Designing a small helical binder for an archaeal monooxygenase

How can a small protein grip a surface that mixes charged side chains, greasy patches and exposed backbone? Covering hydrocarbon is usually rewarding, but polar groups stripped of water need new partners. The target here is an antibiotic biosynthesis monooxygenase from Halobacteriales, possibly just one domain of it. Every structure and verdict on binding below comes from prediction, not measurement.

Target sequence: MLVVANHLPVAPEHEADFVELFEERVAQLGGRSGLEKVEILRQREGNQFVVQAYWESRDAFEQWRDSDDFVAAHADLPSEMFTGQNRLEIYDLAAVFEPDA

Starting binder: QRPVAWSDEMLQLFNRTFNRIWRAFRRSGGDSEEGRERMERLMRAMQRIFRRARERGESLEEIEAEVLALLHQ

Predicted structure:
């Protein structure tokens, strides 16, 4: 499983819009093959968000990167939504531990 | 010949190219209809460059040259 963590500096005035847009984007993807989970993490103090996506495989992620859905997801974002460049980190999921699940 | 999967280096180059497109979008019209159409056109061109590079096994240097040509249109 591939984990893609996208660190995004969101403008304070767009924080609620950002979460709503991503919620809608995930719902619209709806059954995109290989997207298992998305988490949105907000920095407790500061303007950094992390969109952490769990992909079944690298191929599944690459198919999304190549898709019209990728373009559509970015085309409607306000130009002032972000205050700077993102930072992209890529991981293999090494282990999952679920105490008392 | 099967397509080559993305390397982490290609993913990072793709991300840097996207950030350059986003900066151009902010500088040259922003949320206007024309600005959004240009951003979409550039994003699709970027997708084509990286898809072709993956299929052909192009080097990162070759990909960078194609990106620079795209961004200087």
């Amino acid at each position: 499983m591939l984990v893609v963590a996208n660190h995004l500096p969101v403008a304070p005035e767009h924080e609620a819009d950002f979460v709503e847009l991503f919620e809608e984007r995930v719902a619209q993807l709806g059954g995109r093959s290989g997207l298992e989970k998305v988490e949105i993490l907000r920095q407790r103090e500061g303007n950094q968000f992390v969109v952490q996506a769990y992909w079944e495989s690298r191929d599944a992620f690459e198919q999304w990167r190549d898709s019209d859905d990728f373009v559509a997801a970015h085309a409607d974002l306000p130009s002032e939504m972000f205050t700077g460049q993102n930072r992209l980190e890529i991981y293999d999921l090494a282990a999952v531990f679920e105490p008392d699940a | 010949q099967r397509p080559v999967a993305w390397s982490d280096e290609m993913l990072q180059l793709f991300n840097r190219t996207f950030n350059r497109i986003w900066r151009a979008f902010r500088r040259s019209g922003g949320d206007s209809e024309e600005g959004r159409e240009r951003m979409e056109r550039l994003m699709r061109a970027m997708q084509r460059i990286f898809r072709r590079a993956r299929e052909r096994g192009e080097s990162l240097e070759e990909i960078e040259a194609e990106v620079l040509a795209l961004l200087h249109q």

The binder lays two helices and their connecting loop across the site. Residues spelled out in full are the binder's, and three-letter names are the target's unless stated otherwise. Each variant is compared with the working design, the best so far.

Problem. Tryptophan 6, against Glu62, goes to tyrosine; asparagine 19, hydrogen-bonded to Asn86, to serine; arginine 44, paired with Asp68, to tryptophan; and glutamine 47, bonded to the Arg65 and Ser67 backbone, to threonine. What follows?

Solution. Predicted affinity is far lower, and no reliable pose emerges. The shorter residues at 19 and 47 may fall short of their partners.

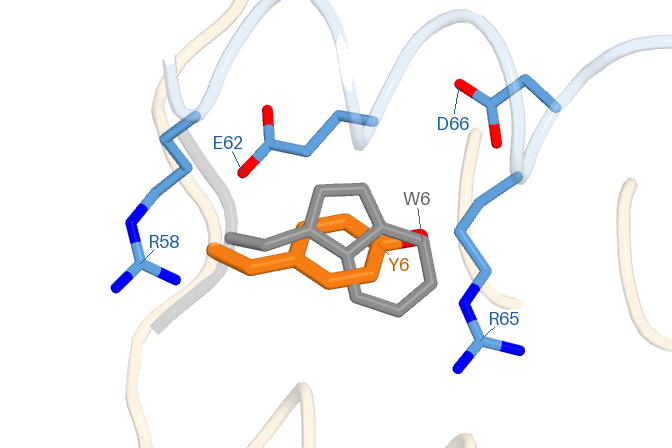
Tryptophan 6 to tyrosine, overlaid on the earlier pose near Arg58 and Glu62, with the old side chain gray, the new orange and the target blue. The close-ups each come from a single predicted structure, whose polar contacts are dashed; the text follows the consensus of the predictions, so the two can differ.

Problem. Loop aspartate 31 hydrogen-bonds to Ser79, and glutamate 40 lies on Val71 and Ala75. What if they become asparagine and aspartate?

Solution. The calculation strongly disfavors the pair and cannot place the binder confidently. Asparagine keeps the shape but loses the charge, perhaps weakening the hold on Ser79.

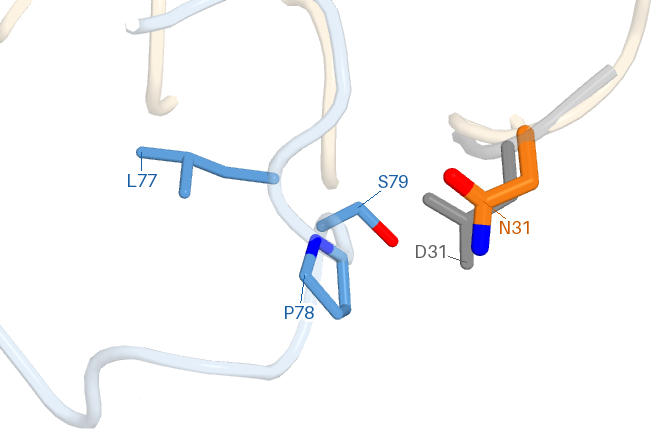
Aspartate 31 to asparagine, overlaid on the earlier pose beside Pro78 and Ser79.

Problem. What about phenylalanine 18, resting on His74, to asparagine, with aspartate 31, beside Ser79, to tryptophan?

Solution. This is a much poorer predicted binder, with no dependable pose. Plausibly one edit removes greasy cover while the other sacrifices hydrogen bonds.

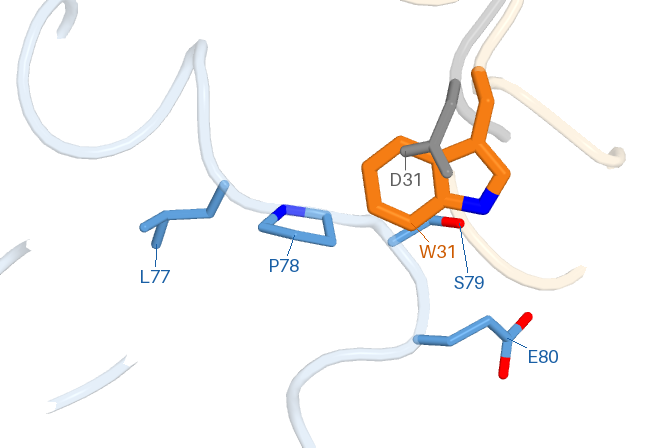
Aspartate 31 to tryptophan, overlaid on the earlier pose near Pro78, Ser79 and Glu80.

Problem. Arginine 36 bonds to the Ala75 and Leu77 backbone, while methionine 43 covers Phe70, Val71 and His74. How do valine and lysine, respectively, fare?

Solution. Predicted binding is sharply reduced, and the pose is uncertain. Valine cannot donate side-chain hydrogen bonds, and lysine may bring charge into a greasy patch.

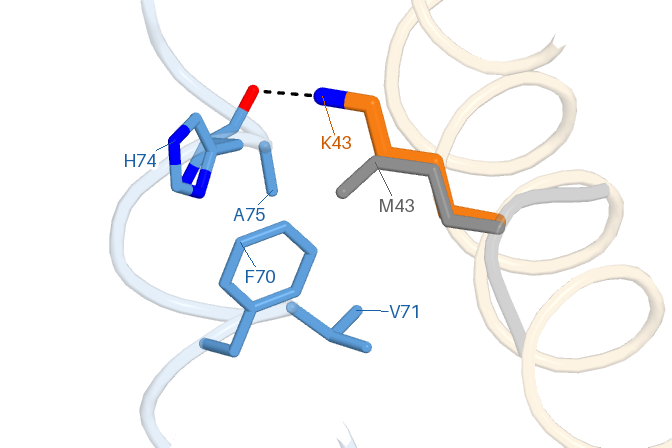
Methionine 43 to lysine, with Phe70, Val71 and His74.

Problem. Serine 7 on the first helix has no steady contact, and arginine 54 on the second pairs with Glu62 and Asp66. What comes of serine 7 to glutamate and arginine 54 to lysine?

Solution. Predicted affinity is higher, and this becomes the working design. The glutamate forms a salt bridge with Arg58, while the lysine keeps only Glu62. The new ion pair is a likely, though unisolated, cause.

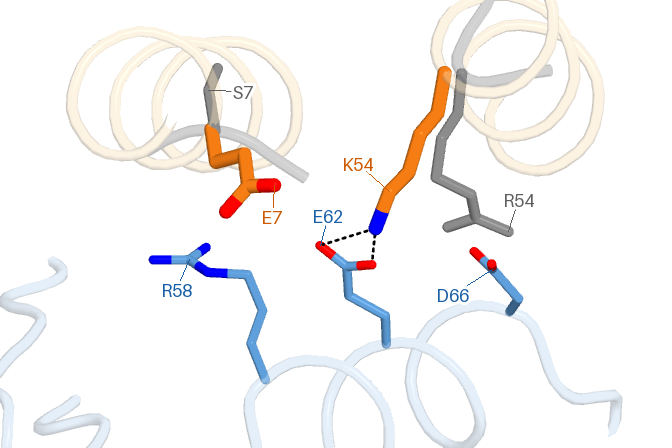
Serine 7 to glutamate and arginine 54 to lysine, with Arg58, Glu62 and Asp66.

Problem. Tryptophan 22, nestled against Leu77, Pro78, Ser79 and Phe82, goes to glutamine. Asparagine 19, bonded to Asn86, and arginine 23, grazing Gln85, both go to alanine. What is the effect?

Solution. These edits are expected to hurt. The Asn86 bond from position 19 disappears, and glutamine only brushes His74 and Leu77, probably leaving the ring's hydrophobic seat underfilled.

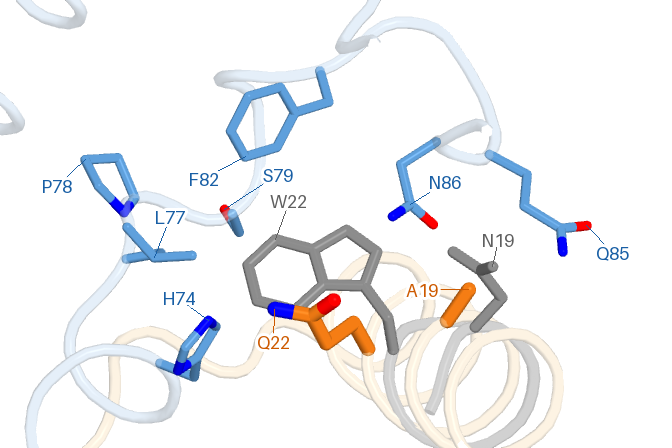
Tryptophan 22 to glutamine and asparagine 19 to alanine, with Leu77, Phe82 and Asn86.

Problem. Suppose glutamate 7, paired with Arg58, goes to lysine, arginine 23 near Gln85 to serine, and arginine 44 on Val71 to aspartate. Which way does the prediction move?

Solution. Predicted affinity is much lower, without a trustworthy pose. Like charges may repel, lysine facing Arg58 and aspartate facing Asp68.

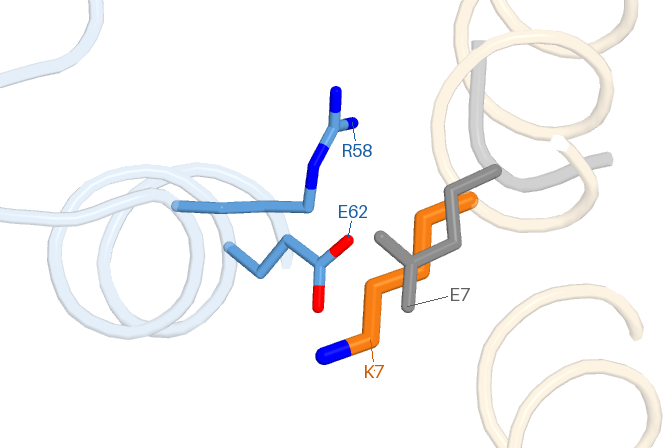
Glutamate 7 to lysine, overlaid on the earlier pose by Arg58 and Glu62.

Problem. Phenylalanine 25 and arginine 26 both touch Ser79, the latter bonding to its backbone. What if they become alanine and lysine?

Solution. Predicted binding is essentially unchanged, so the working design stays. Alanine loses contact and tryptophan 22 loses some packing, but lysine bonds to the Leu77 backbone, perhaps compensating.

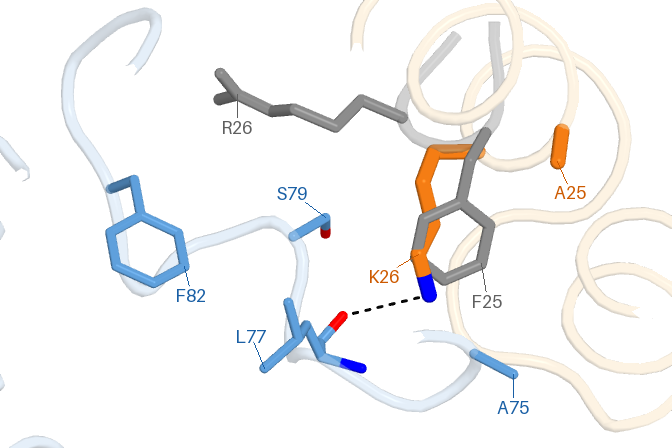
Phenylalanine 25 to alanine and arginine 26 to lysine, with Leu77 and Ser79.

Problem. What happens with arginine 23, near Gln85, to histidine; aspartate 31, bonded to Ser79, to proline; and arginine 44, on Val71, to glutamate?

Solution. The variant is heavily disfavored by the calculation. Proline makes no steady contact, glutamate sits near the like-charged Asp68, and methionine 43 leaves Phe70 and His74. A loosened loop and repulsion could both contribute.

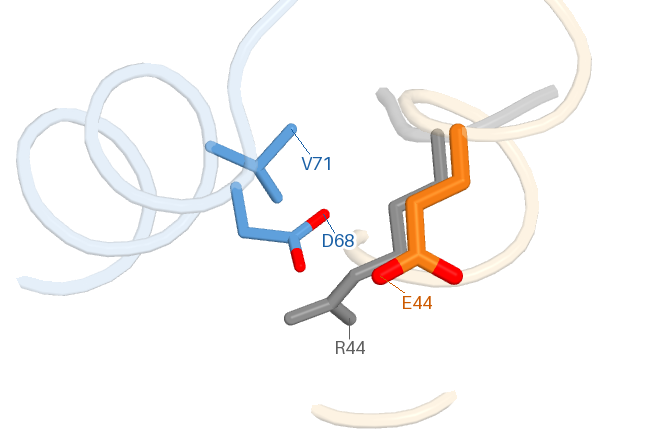
Arginine 44 to glutamate, with Asp68 and Val71.

Problem. Aspartate 8 pairs with Arg58, phenylalanine 25 touches Ser79, and methionine 43 covers Phe70, Val71 and His74. What if each becomes tyrosine?

Solution. The result is a poorer predicted binder. Tyrosine 8 trades the salt bridge for a hydrogen bond to Glu89, and tyrosine 25 keeps Ser79. Tyrosine 43 misses Phe70, suggesting that a flexible chain fits better there.

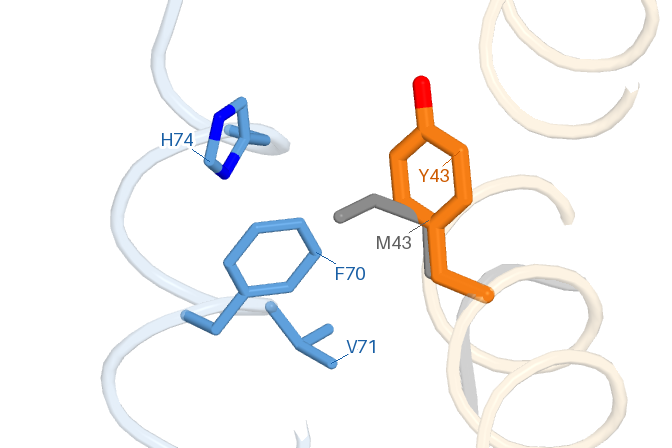
Methionine 43 to tyrosine, with Phe70, Val71 and His74.

Problem. Leucine 11 lies against Phe61, Leu88 and Ile90. How does phenylalanine fare there, alongside arginine 44, on Val71, to lysine and backbone-binding glutamine 47 to methionine?

Solution. Predicted binding is greatly reduced. Positions 11 and 44 keep their partners, but methionine cannot replace glutamine's hydrogen bonds to Arg65 and Ser67, the likeliest loss.

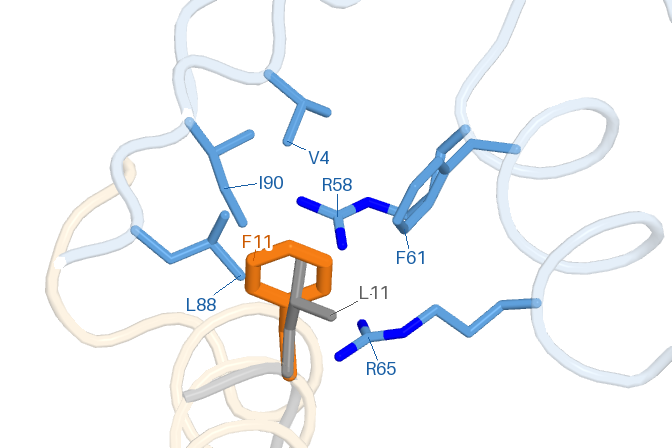
Leucine 11 to phenylalanine, with Phe61, Leu88 and Ile90.

Problem. Asparagine 15 bonds to Asn86 and touches Leu88, while arginine 23 skims Gln85. What do histidine and tyrosine, respectively, bring?

Solution. They are expected to hurt badly. Histidine keeps Leu88 but loses the hydrogen bond, and tyrosine finds no steady partner. The small amide probably suits Asn86 better than a ring.

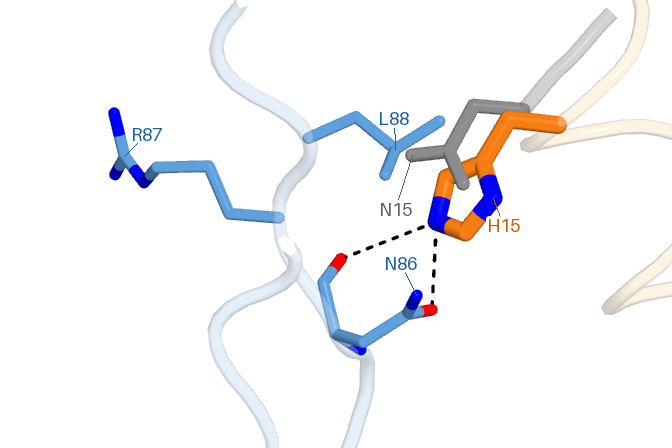
Asparagine 15 to histidine, with Asn86 and Leu88.

Problem. Take aspartate 8, paired with Arg58, to glutamate; glutamate 40 and arginine 44, both on Val71, to alanine and phenylalanine; and backbone-binding glutamine 47 to threonine. What results?

Solution. Predicted affinity is lower. Phenylalanine lies on Asp68 and Val71, and lysine 54 gains Asp66. These contacts apparently cannot offset the lost salt bridge at 8, thinner packing at 40 and missing hydrogen bonds at 47.

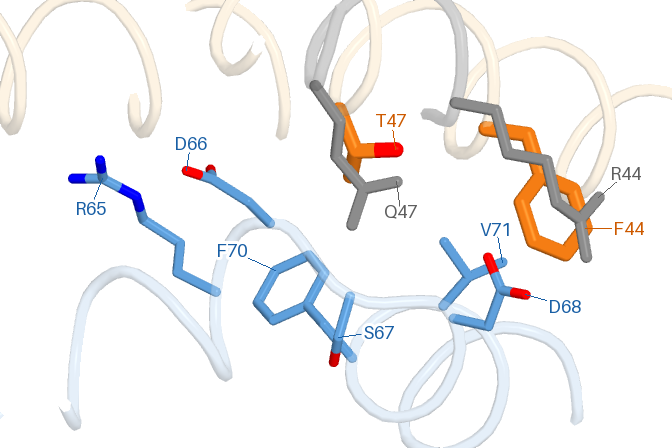
Glutamine 47 to threonine and arginine 44 to phenylalanine, with Arg65, Ser67, Asp68 and Val71.

Problem. Asparagine 19, arginine 26 and glutamine 47 hydrogen-bond to the target, and glutamate 40 covers Val71 and Ala75. What if they become tyrosine, asparagine, lysine and leucine, in that order?

Solution. The calculation disfavors this by a wide margin. Tyrosine bonds to the Gly84 and Gln85 backbone, and lysine pairs with Asp68. Yet the original hydrogen bonds vanish, as does aspartate 31's to the Ser79 backbone, and the replacements seem to be worth less.

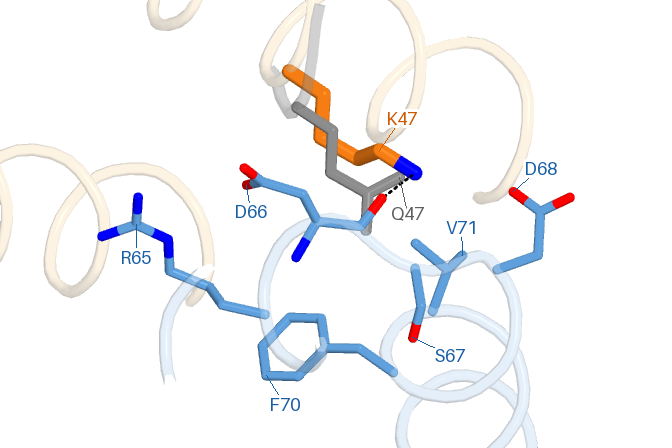
Glutamine 47 to lysine, with Asp66, Ser67 and Asp68.

Problem. Asparagine 15, at Asn86, and arginine 36, at Ala75 and Leu77, both go to isoleucine. Glycine 30, near Ser79, goes to threonine, and backbone-binding glutamine 47 to arginine. Where does that lead?

Solution. Predicted binding is severely reduced, and no convincing pose appears. Isoleucine's side chain cannot hydrogen-bond, which may explain part of the loss.

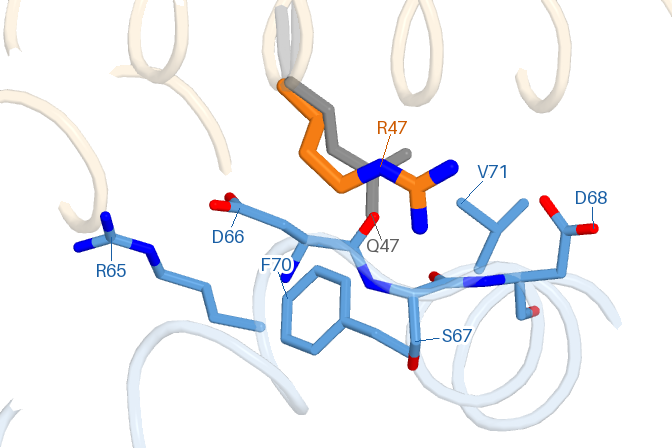
Glutamine 47 to arginine, overlaid on the earlier pose near Arg65, Asp66 and Ser67.

Problem. What of leucine 11, against Phe61, Leu88 and Ile90, to glutamate, with arginine 51, grazing Asp66, to asparagine?

Solution. Predicted affinity is about the same, and neither edit is kept. Glutamate still touches Phe61 and Ile90 and pairs with Arg65, though nearby Glu62 may cancel the benefit.

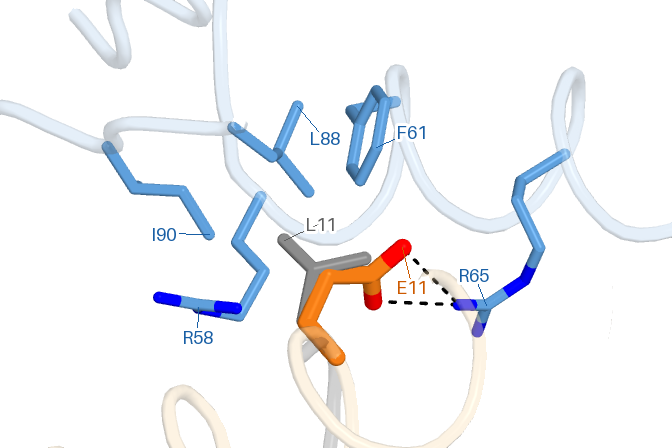
Leucine 11 to glutamate, with Phe61, Arg65 and Ile90.

Problem. Now leucine 11, in that same patch, goes to alanine; phenylalanine 18, on His74, to leucine; and leucine 42, without target contact, to arginine. What is the verdict?

Solution. Predicted binding is improved, and all three edits enter the working design. Alanine hardly touches the target and arginine stays clear, but leucine 18 reaches Phe70 as well as His74. Smaller side chains may let the helix settle better.

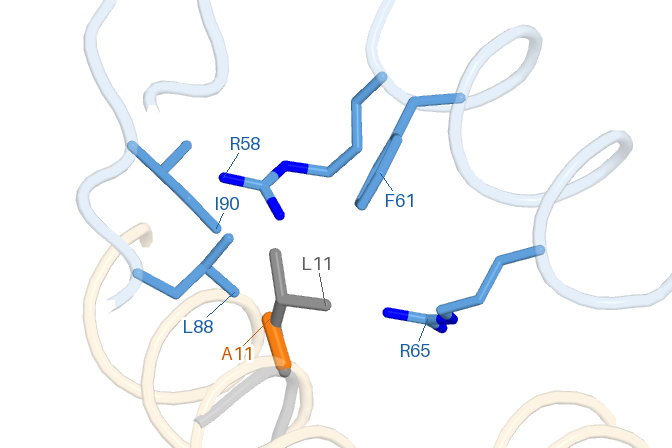
Leucine 11 to alanine, with Arg65, Leu88 and Ile90.

Problem. Consider glutamate 7, paired with Arg58, to aspartate; methionine 39, skimming His74 and Ala75, to leucine; glutamate 40, on Val71 and Ala75, to isoleucine; and leucine 68, off the interface, to arginine. How do they fare?

Solution. This variant is favored by the calculation and becomes the working design. Aspartate touches Arg58 without the salt bridge. Isoleucine keeps Val71 and Ala75, and hydrocarbon may suit them better, but the contacts do not clearly explain the gain.

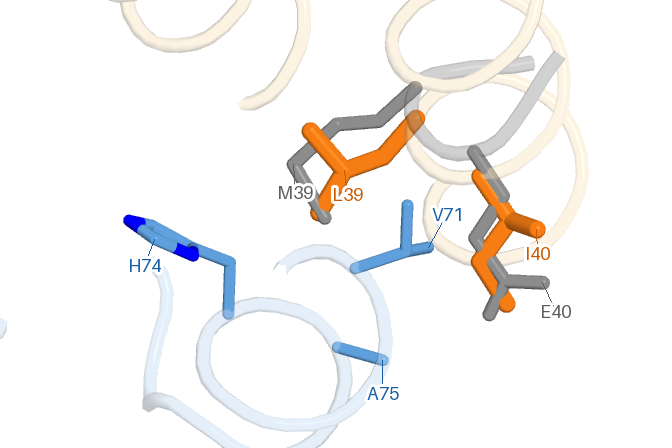
Glutamate 40 to isoleucine and methionine 39 to leucine, with Val71, His74 and Ala75.

Problem. Alanine 11 only brushes Arg65, Leu88 and Ile90, as arginine 44 does Asp68 and Val71. What if they become glutamate and phenylalanine?

Solution. Predicted binding is effectively unchanged, so the working design stands. Glutamate pairs with Arg65 and phenylalanine covers Asp68 and Val71. Possibly the nearness of Glu62 to the glutamate, and isoleucine 40's loss of Val71, offset this.

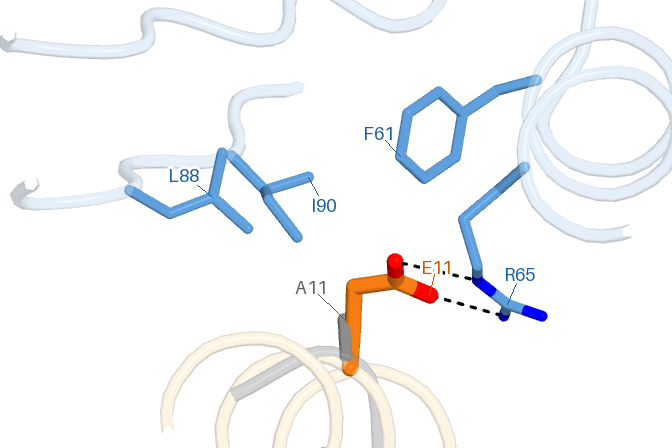
Alanine 11 to glutamate, with Phe61, Arg65 and Ile90.

The best design is a far better predicted binder than the start, with a confidently modelled interface. It carries the binder's Asp7, Ala11, Leu18, Leu39, Ile40, Arg42, Lys54 and Arg68.

Final binder: QRPVAWDDEMAQLFNRTLNRIWRAFRRSGGDSEEGRERLIRRMRAMQRIFRRAKERGESLEEIEAEVRALLHQ

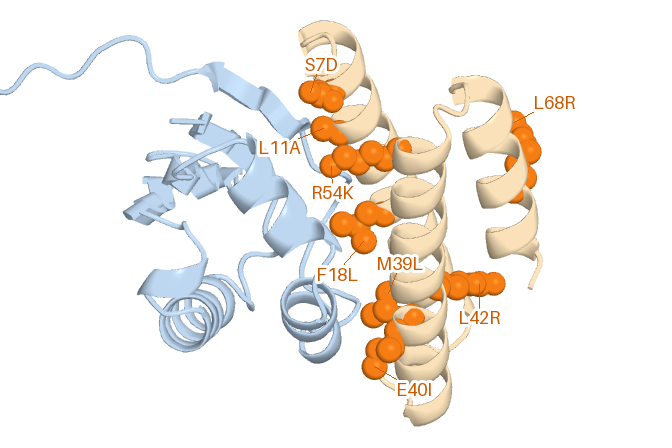
The final complex, with the target pale blue, the binder pale orange and the changed side chains as orange spheres.

What does this target want? Since the edits came in groups, each preference is an inference. The predictions favor a hydrophobic center: phenylalanine 14, leucine 18, isoleucine 40 and methionine 43 over Phe70, Val71, His74 and Ala75, with tryptophan 22 against Leu77 and Phe82. Around it they favor well-placed hydrogen bonds, from asparagines 15 and 19 to Asn86, aspartate 31 to Ser79, and arginine 36 and glutamine 47 to exposed backbone. At the rim, they favor acids at 7 and 8 near Arg58 and a base at 54 facing Glu62.

Position 11 tolerates alanine or glutamate, and positions 25 and 26 allow some change. The predictions argue against replacing the hydrogen-bonding residues around the center, putting polar side chains at 18, 22 or 43, or placing a base at 7 or an acid at 44. Extra contacts alone do not ensure higher predicted affinity.